# Mutating a minibinder against a Mortierellaceae O-methyltransferase

A methionine near the end of a leucine-rich helix marked the site on the target, an O-methyltransferase from Mortierellaceae. An arginine sat beside it, and nearby strands extended the largely hydrophobic surface. All structures and outcomes described here came from computation, and none was measured experimentally.

Target sequence: MRLHDSSKANYPGGADKTVSALQGQLLQLLMRMTRPRRVLELGCFMGYSAMAMADGMPRGATLYTCEKDSKAARLARELFTKEGYDCSSERSIQRAVKIELLEGDAMSSLALLAKKELQFDAVFLDADKGNYINYFNFILDNNMLAQHGYILADNVLFRGMVLQSHGDSLAPLSPPPSPQLSPKTKDARLEERKSSHQKAACHMDKFNRHVMKDPRVTVAVLPIFDGLSVIMKNEN

Starting binder, 83 residues: GLEERVEKQAKKNGIPEEIAKKILELDQIVQEEAGEKGEVTEELAKKIFEEAEKIVKKYENISPPTMLAIFILVISLVAAAAS

In silico complex, binder last:
Amino acid sequence: MRLHDSSKANYPGGADKTVSALQGQLLQLLMRMTRPRRVLELGCFMGYSAMAMADGMPRGATLYTCEKDSKAARLARELFTKEGYDCSSERSIQRAVKIELLEGDAMSSLALLAKKELQFDAVFLDADKGNYINYFNFILDNNMLAQHGYILADNVLFRGMVLQSHGDSLAPLSPPPSPQLSPKTKDARLEERKSSHQKAACHMDKFNRHVMKDPRVTVAVLPIFDGLSVIMKNEN
Amino acid sequence: GLEERVEKQAKKNGIPEEIAKKILELDQIVQEEAGEKGEVTEELAKKIFEEAEKIVKKYENISPPTMLAIFILVISLVAAAAS
Repeated sequence: MRLHDSSKANYPGGADKTVSALQGQLLQLLMRMTRPRRVLELGCFMGYSAMAMADGMPRGATLYTCEKDSKAARLARELFTKEGYDCSSERSIQRAVKIELLEGDAMSSLALLAKKELQFDAVFLDADKGNYINYFNFILDNNMLAQHGYILADNVLFRGMVLQSHGDSLAPLSPPPSPQLSPKTKDARLEERKSSHQKAACHMDKFNRHVMKDPRVTVAVLPIFDGLSVIMKNEN
Repeated sequence: GLEERVEKQAKKNGIPEEIAKKILELDQIVQEEAGEKGEVTEELAKKIFEEAEKIVKKYENISPPTMLAIFILVISLVAAAAS
């Protein structure tokens, strides 16, 4: 929690990418409940979500996290060492769970992990939305999900929108993404944010549709935070 | 309603009836407090997560897929209350 405020000071443009305190608690609860022994995160950024998940994982478990931004990776690695998730150096605090950071693009990291024949009990997608289909396909095609494994897809597309509410309506806080032209505005920075959200929403719509058609998985979409898709490996 | 959906999902996923009942009790607390404040606050959400953890901690022998089903159910209740 205190480190969340530090990221705003050290990486001003990146504060919007930081996991909220509540989302971190939710991820930690999920780890305590499902007790995964090996977790993969695509999109480490500053490391807050990785630490939240690691703190809920069972003793002796390992979290792998990937980050291609060298500055974010360096800061996250320093944080993991400081907080005792790196067992290679002396610390006043040692955690029961290890976090291993892989610097590089997510597809390269996936290929490396697949070559090691690692399987994951849980995977968290929190990276570039336009590649989620590629990540999903690679993970499933290379048998990287363990028995009863699941994928969590964090999704900015649900920010302020109701896409799926079974029997109950979540009123949208803002209109759904639309191909309609935005109103003319004088704030170019605001227009860039709106365009970025619309692009991400389009990617996530394609991703959700792709995943829902795949017979290897079952999907539950949770309309909380910016949306959370839970993709569960079917039994064979 | 919601009670029937929770019971049906619980039976389908092997969720113990005691847990399903406790989750419905959580929903009552959520509806009351969210209704009084007009929203689900961060403090209320933390309380819900803590209570859910207490419930499932008594049943640590529950399989991972059943625990995931319980998690989805709890989060769905929070999301519904936030609407």

The binder's third helix lay along the target helix from Leu22 to Met33, while its fourth bridged that helix and the strands. Each trial mutated the reference, meaning the best binder so far.

1. Phe49 to Trp and Ala82 to Ile came together. In helix 3, Phe49 lay against target Leu22, Gln25, Leu26 and Leu29, while Ala82 had no steady partner. Predicted binding was about the same, and neither mutation was kept. The binder shifted, with Trp49 meeting target Gln28, Leu29 and Arg32 and Ile82 remaining free. The larger ring apparently traded one patch for a comparable one.

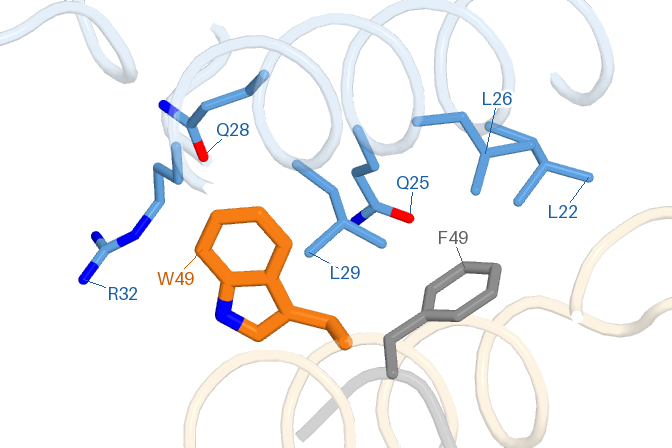
Phe49 to Trp, with the old side chain gray, the new one orange, and target residues including Leu22, Leu29 and Arg32 blue. Here and below, any dashes link polar atoms that lie close in one sampled model; some don't hold up in repeat predictions, and the text doesn't count them.

2. Met67 to Gln changed a helix 4 residue resting on target Met33 and Thr34. The predicted loss was large, so methionine stayed. Glutamine kept both neighbors and hydrogen-bonded to the Met33 backbone, but that bond probably could not repay the cost of burying a polar amide.

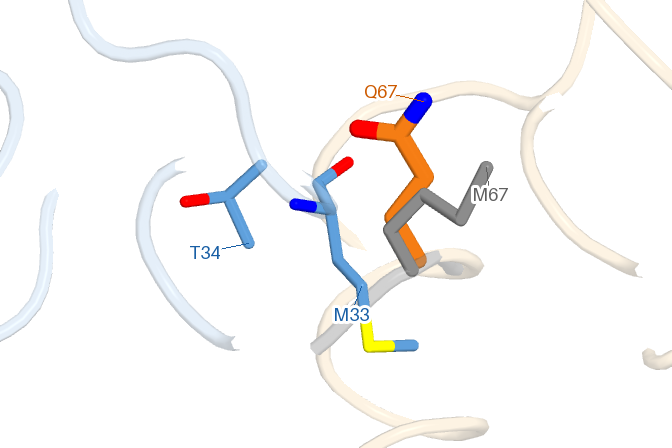
Met67 to Gln beside target Met33 and Thr34.

3. Glu53 to Asp shortened a helix 3 side chain that leaned on target Leu29 and Arg32 and formed a salt bridge with the latter. Predicted binding was stronger, and this became the reference. Asp53 kept only the bridge, and the binder shifted: its Ala52 reached target Leu29, its Pro64 reached Thr34, and its Ile62 backbone hydrogen-bonded to Arg35. The shorter acid may have allowed a closer fit.

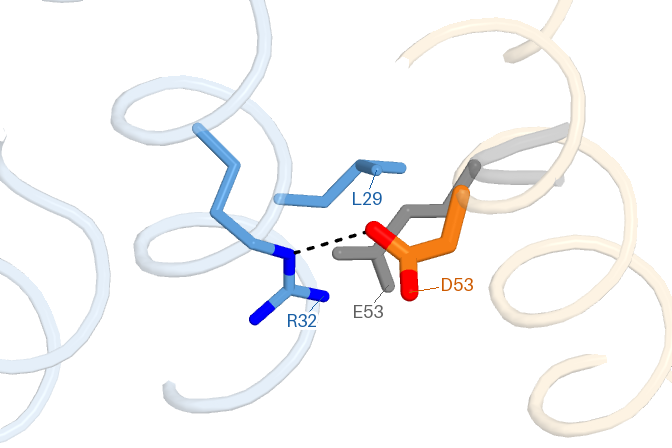
Glu53 to Asp with target Leu29 and Arg32.

4. Asp53 to Arg replaced the partner of target Arg32, and Pro64 to Ser replaced a ring lying on target Thr34. The pair brought a predicted loss and was dropped. Ser64 hydrogen-bonded to the Thr34 backbone, but Arg53 put positive charge beside Arg32, and the backbone bond to target Arg35 disappeared. Repulsion was a plausible cause, though neither mutation was tested alone.

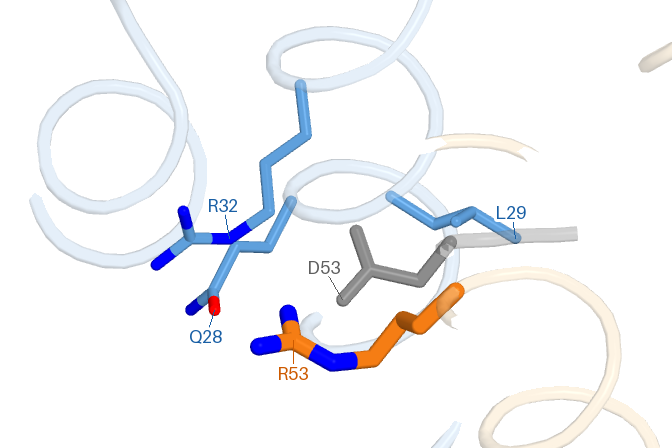
Asp53 to Arg near target Gln28, Leu29 and Arg32.

5. Ala45 to Met was paired with Ile62 to Leu. Ala45 touched target Leu22 from helix 3, and Ile62, in a loop, made the backbone bond to target Arg35. A predicted gain followed, and both were carried forward. The partners were unchanged, so the contacts explained little, although the longer methionine may have covered Leu22 better.

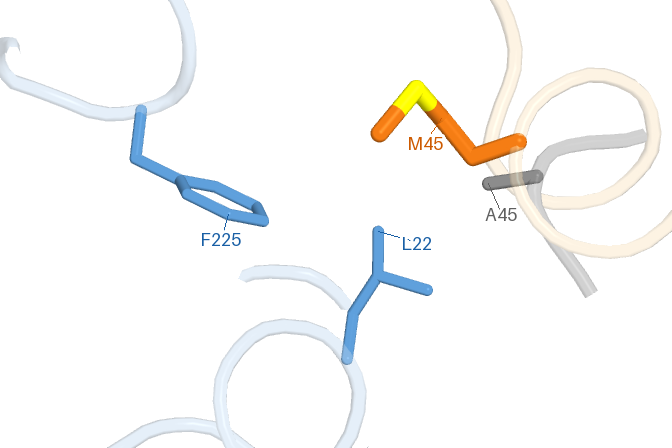
Ala45 to Met with target Leu22 and Phe225.

6. This trial combined Glu42 to Val, Leu68 to Tyr, Phe71 to Val and Ile72 to Leu. Glu42 touched target Leu22. In helix 4, Leu68 met target Thr34, Tyr150, Val230 and Met232; Phe71 met target Leu26, Leu30 and Met33; and Ile72 met target Ala220, Val230 and Met232. Predicted binding was far weaker, and the reference stood. The binder could no longer be placed reliably, so its new contacts were unknown. Reshaping so much of the hydrophobic center probably spoiled the fit.

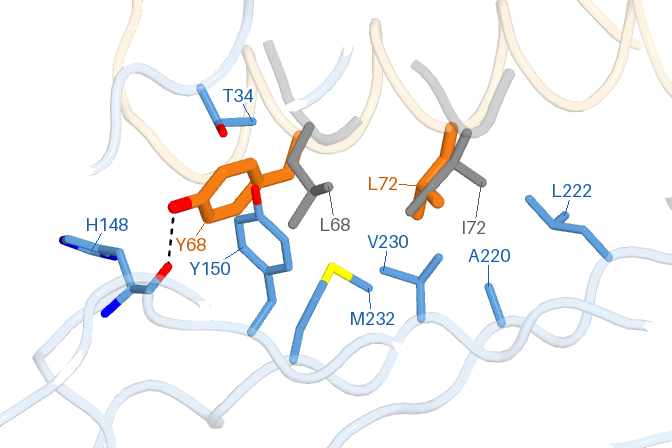
Leu68 to Tyr and Ile72 to Leu among target residues including Tyr150, Val230 and Met232.

7. Next came Ile19 to Val, Lys46 to Gln, Ala52 to Leu and Ile75 to Phe. Ile19 lacked a steady partner, Lys46 grazed target Leu22 and Gln25, Ala52 touched target Leu29, and Ile75 sat against target Leu26, Leu222 and Ile224. Predicted binding strengthened, and all four entered the reference. Gln46 hydrogen-bonded to Gln25, Leu52 and Phe75 brought more bulk to the same partners, and binder Phe71 reached target Leu222. Fuller packing and the new bond may both have helped.

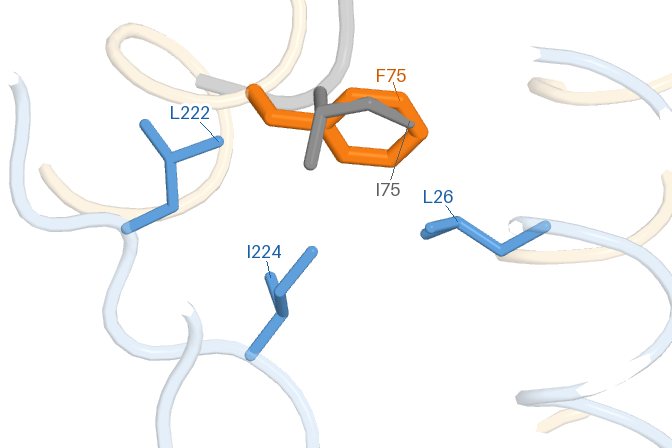
Ile75 to Phe with target Leu26, Leu222 and Ile224.

8. Ala69 to Gln lengthened a helix 4 residue with no steady target contact. Predicted binding hardly moved, and alanine stayed. The glutamine only brushed target Met232, presumably too lightly to matter.

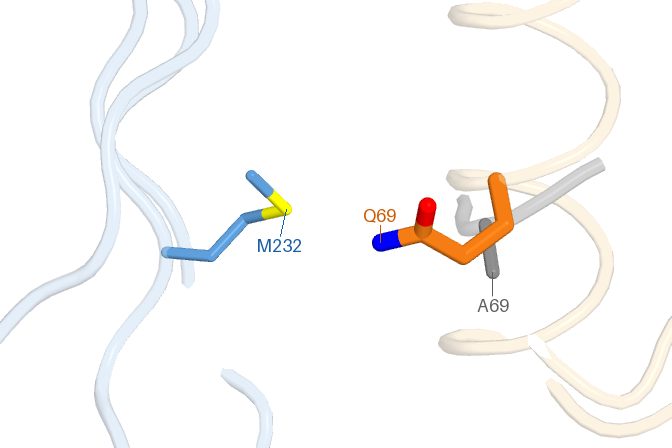
Ala69 to Gln beside target Met232.

9. Asn13 to Tyr, in helix 1, accompanied Ala69 to Gln; neither original residue engaged the target consistently. There was no clear predicted change, and neither was retained. Tyr13 stayed off the interface, and Gln69 again grazed target Met232. Binder Glu42 gained target Thr18 while binder Phe49 lost target Leu22, perhaps an even exchange.

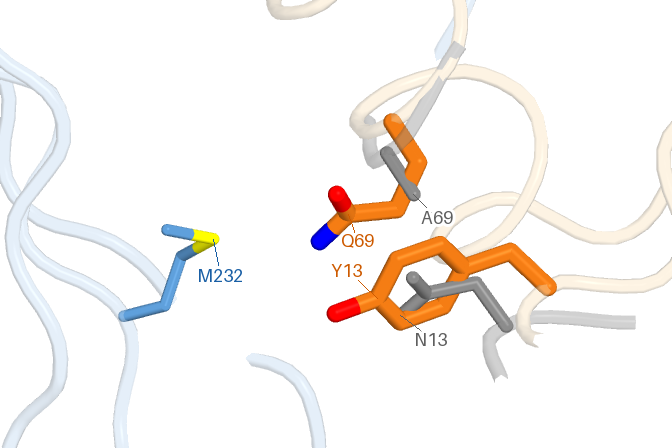
Ala69 to Gln and Asn13 to Tyr, with target Met232.

10. Glu32 to Lys reversed a charge in helix 2, at a position without a lasting target contact. Predicted binding held level, leaving the reference in place. Lysine found no partner either, which likely explained the indifference.

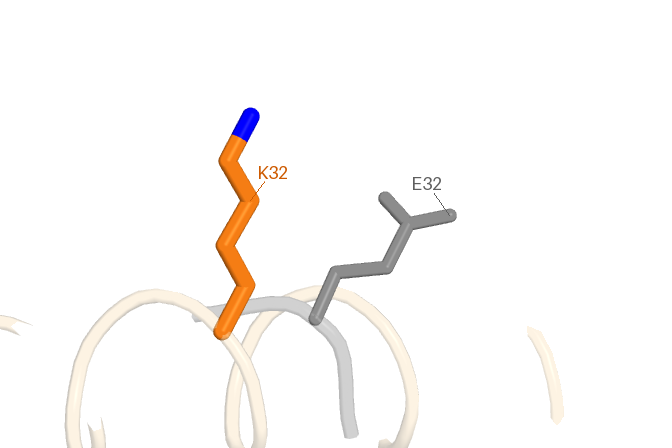
Glu32 to Lys, with no target residue close enough to draw.

11. Leu52 to Tyr, Glu60 to Arg, Pro65 to Thr and Phe75 to Ala were made together. Leu52 rested on target Leu29, Glu60 skimmed target Arg35, Pro65 lay on target His148, and Phe75 covered target Leu26, Leu222 and Ile224. The result was a large predicted loss, and the set was discarded. Tyr52 added target Met33, but Arg60 remained marginal, Thr65 only brushed His148, and Ala75 lost Leu26 and scarcely reached its other partners. Binder Phe49 also left Leu29. A cavity at position 75 was a likely contributor, though it was not isolated.

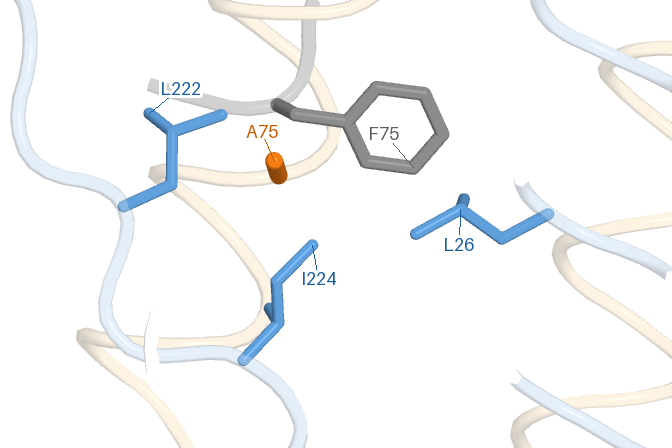
Phe75 to Ala with target Leu26, Leu222 and Ile224.

12. Gln31 to Val and Lys47 to Arg altered residues in helices 2 and 3 that had no regular target partners. Neither a predicted gain nor a loss emerged, and the reference remained. The replacements also stayed clear of the target.

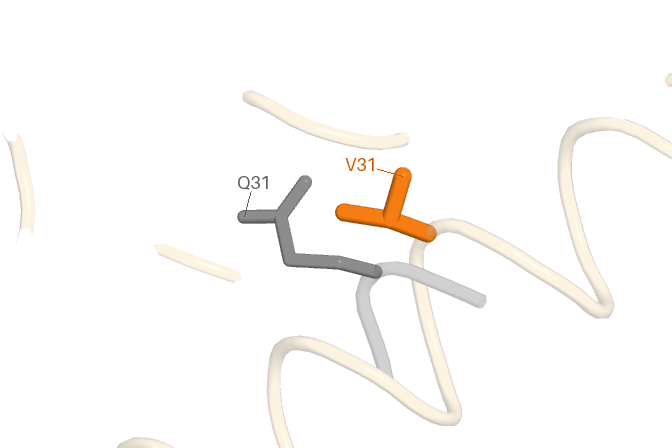
Gln31 to Val, with no target residue near enough to show.

13. Lys57 to Glu and Tyr59 to His changed helix 3 and the following loop, where neither residue steadily touched the target. Predicted binding was similar, and the pair was set aside. The new side chains found no partners. Binder Met45 and Phe49 lost target Leu22, suggesting some tolerance at that edge.

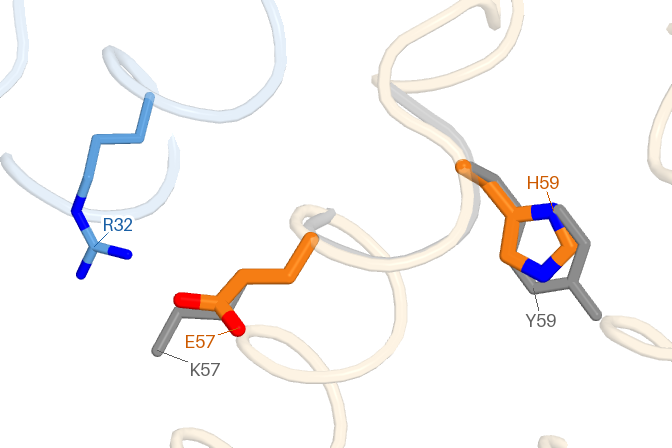
Lys57 to Glu and Tyr59 to His, with target Arg32.

14. Lys57 to Glu was then made alone, again replacing a lysine without a steady partner. Predicted binding was essentially unchanged, so lysine stayed. The glutamate formed no salt bridge with target Arg32, suggesting that an acid merely in the vicinity was not enough.

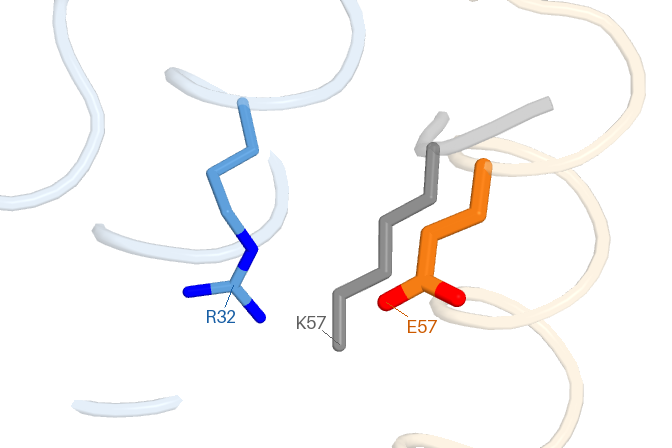
Lys57 to Glu with target Arg32.

15. Tyr59 to His was combined with Ala69 to Gln, both at positions lacking stable target contacts. The variant roughly matched the reference in predicted binding and was not adopted. As before, His59 stayed free and Gln69 just reached target Met232, apparently adding little.

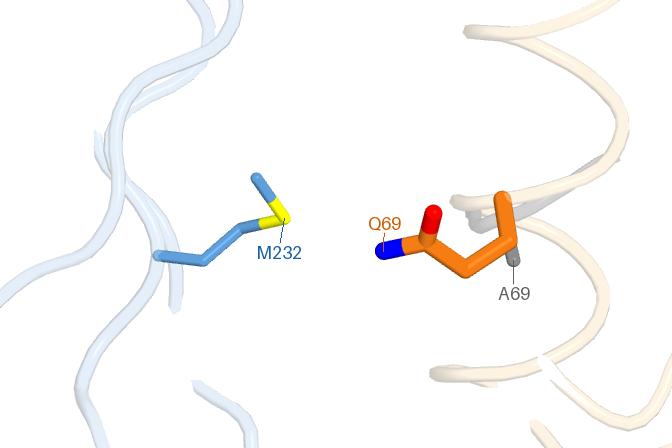
Ala69 to Gln near target Met232.

The best design was the reference from trial 7, with predicted binding far stronger than at the start and a confidently modelled interface. It carried Ile19 to Val, Ala45 to Met, Lys46 to Gln, Ala52 to Leu, Glu53 to Asp, Ile62 to Leu and Ile75 to Phe.

Final sequence: GLEERVEKQAKKNGIPEEVAKKILELDQIVQEEAGEKGEVTEELMQKIFEELDKIVKKYENLSPPTMLAIFILVFSLVAAAAS

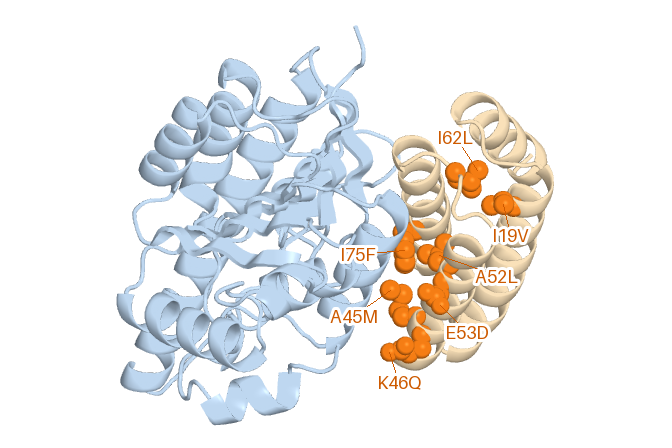
The final complex, with the target pale blue, the binder pale orange, and side chains that differ from the start as orange spheres.

The predictions favored a hydrophobic face on binder helix 4: Met67 against target Met33, Leu68 and Ile72 on the strands, and Phe71 and Phe75 spanning target Leu26 and Leu222. On helix 3, they favored nonpolar Met45, Phe49 and Leu52 along the target's leucines, with Gln46 bonding to target Gln25 and a short acid at 53 pairing with target Arg32. Among these preferences, single mutations established only Met67 and Asp53; the others rested on grouped mutations or modelled contacts. The predictions argued against a polar amide at 67 and, less certainly, against positive charge at 53, small residues at 71 or 75, and wholesale reshaping of helix 4. Mutations confined to positions outside the interface offered no predicted gain.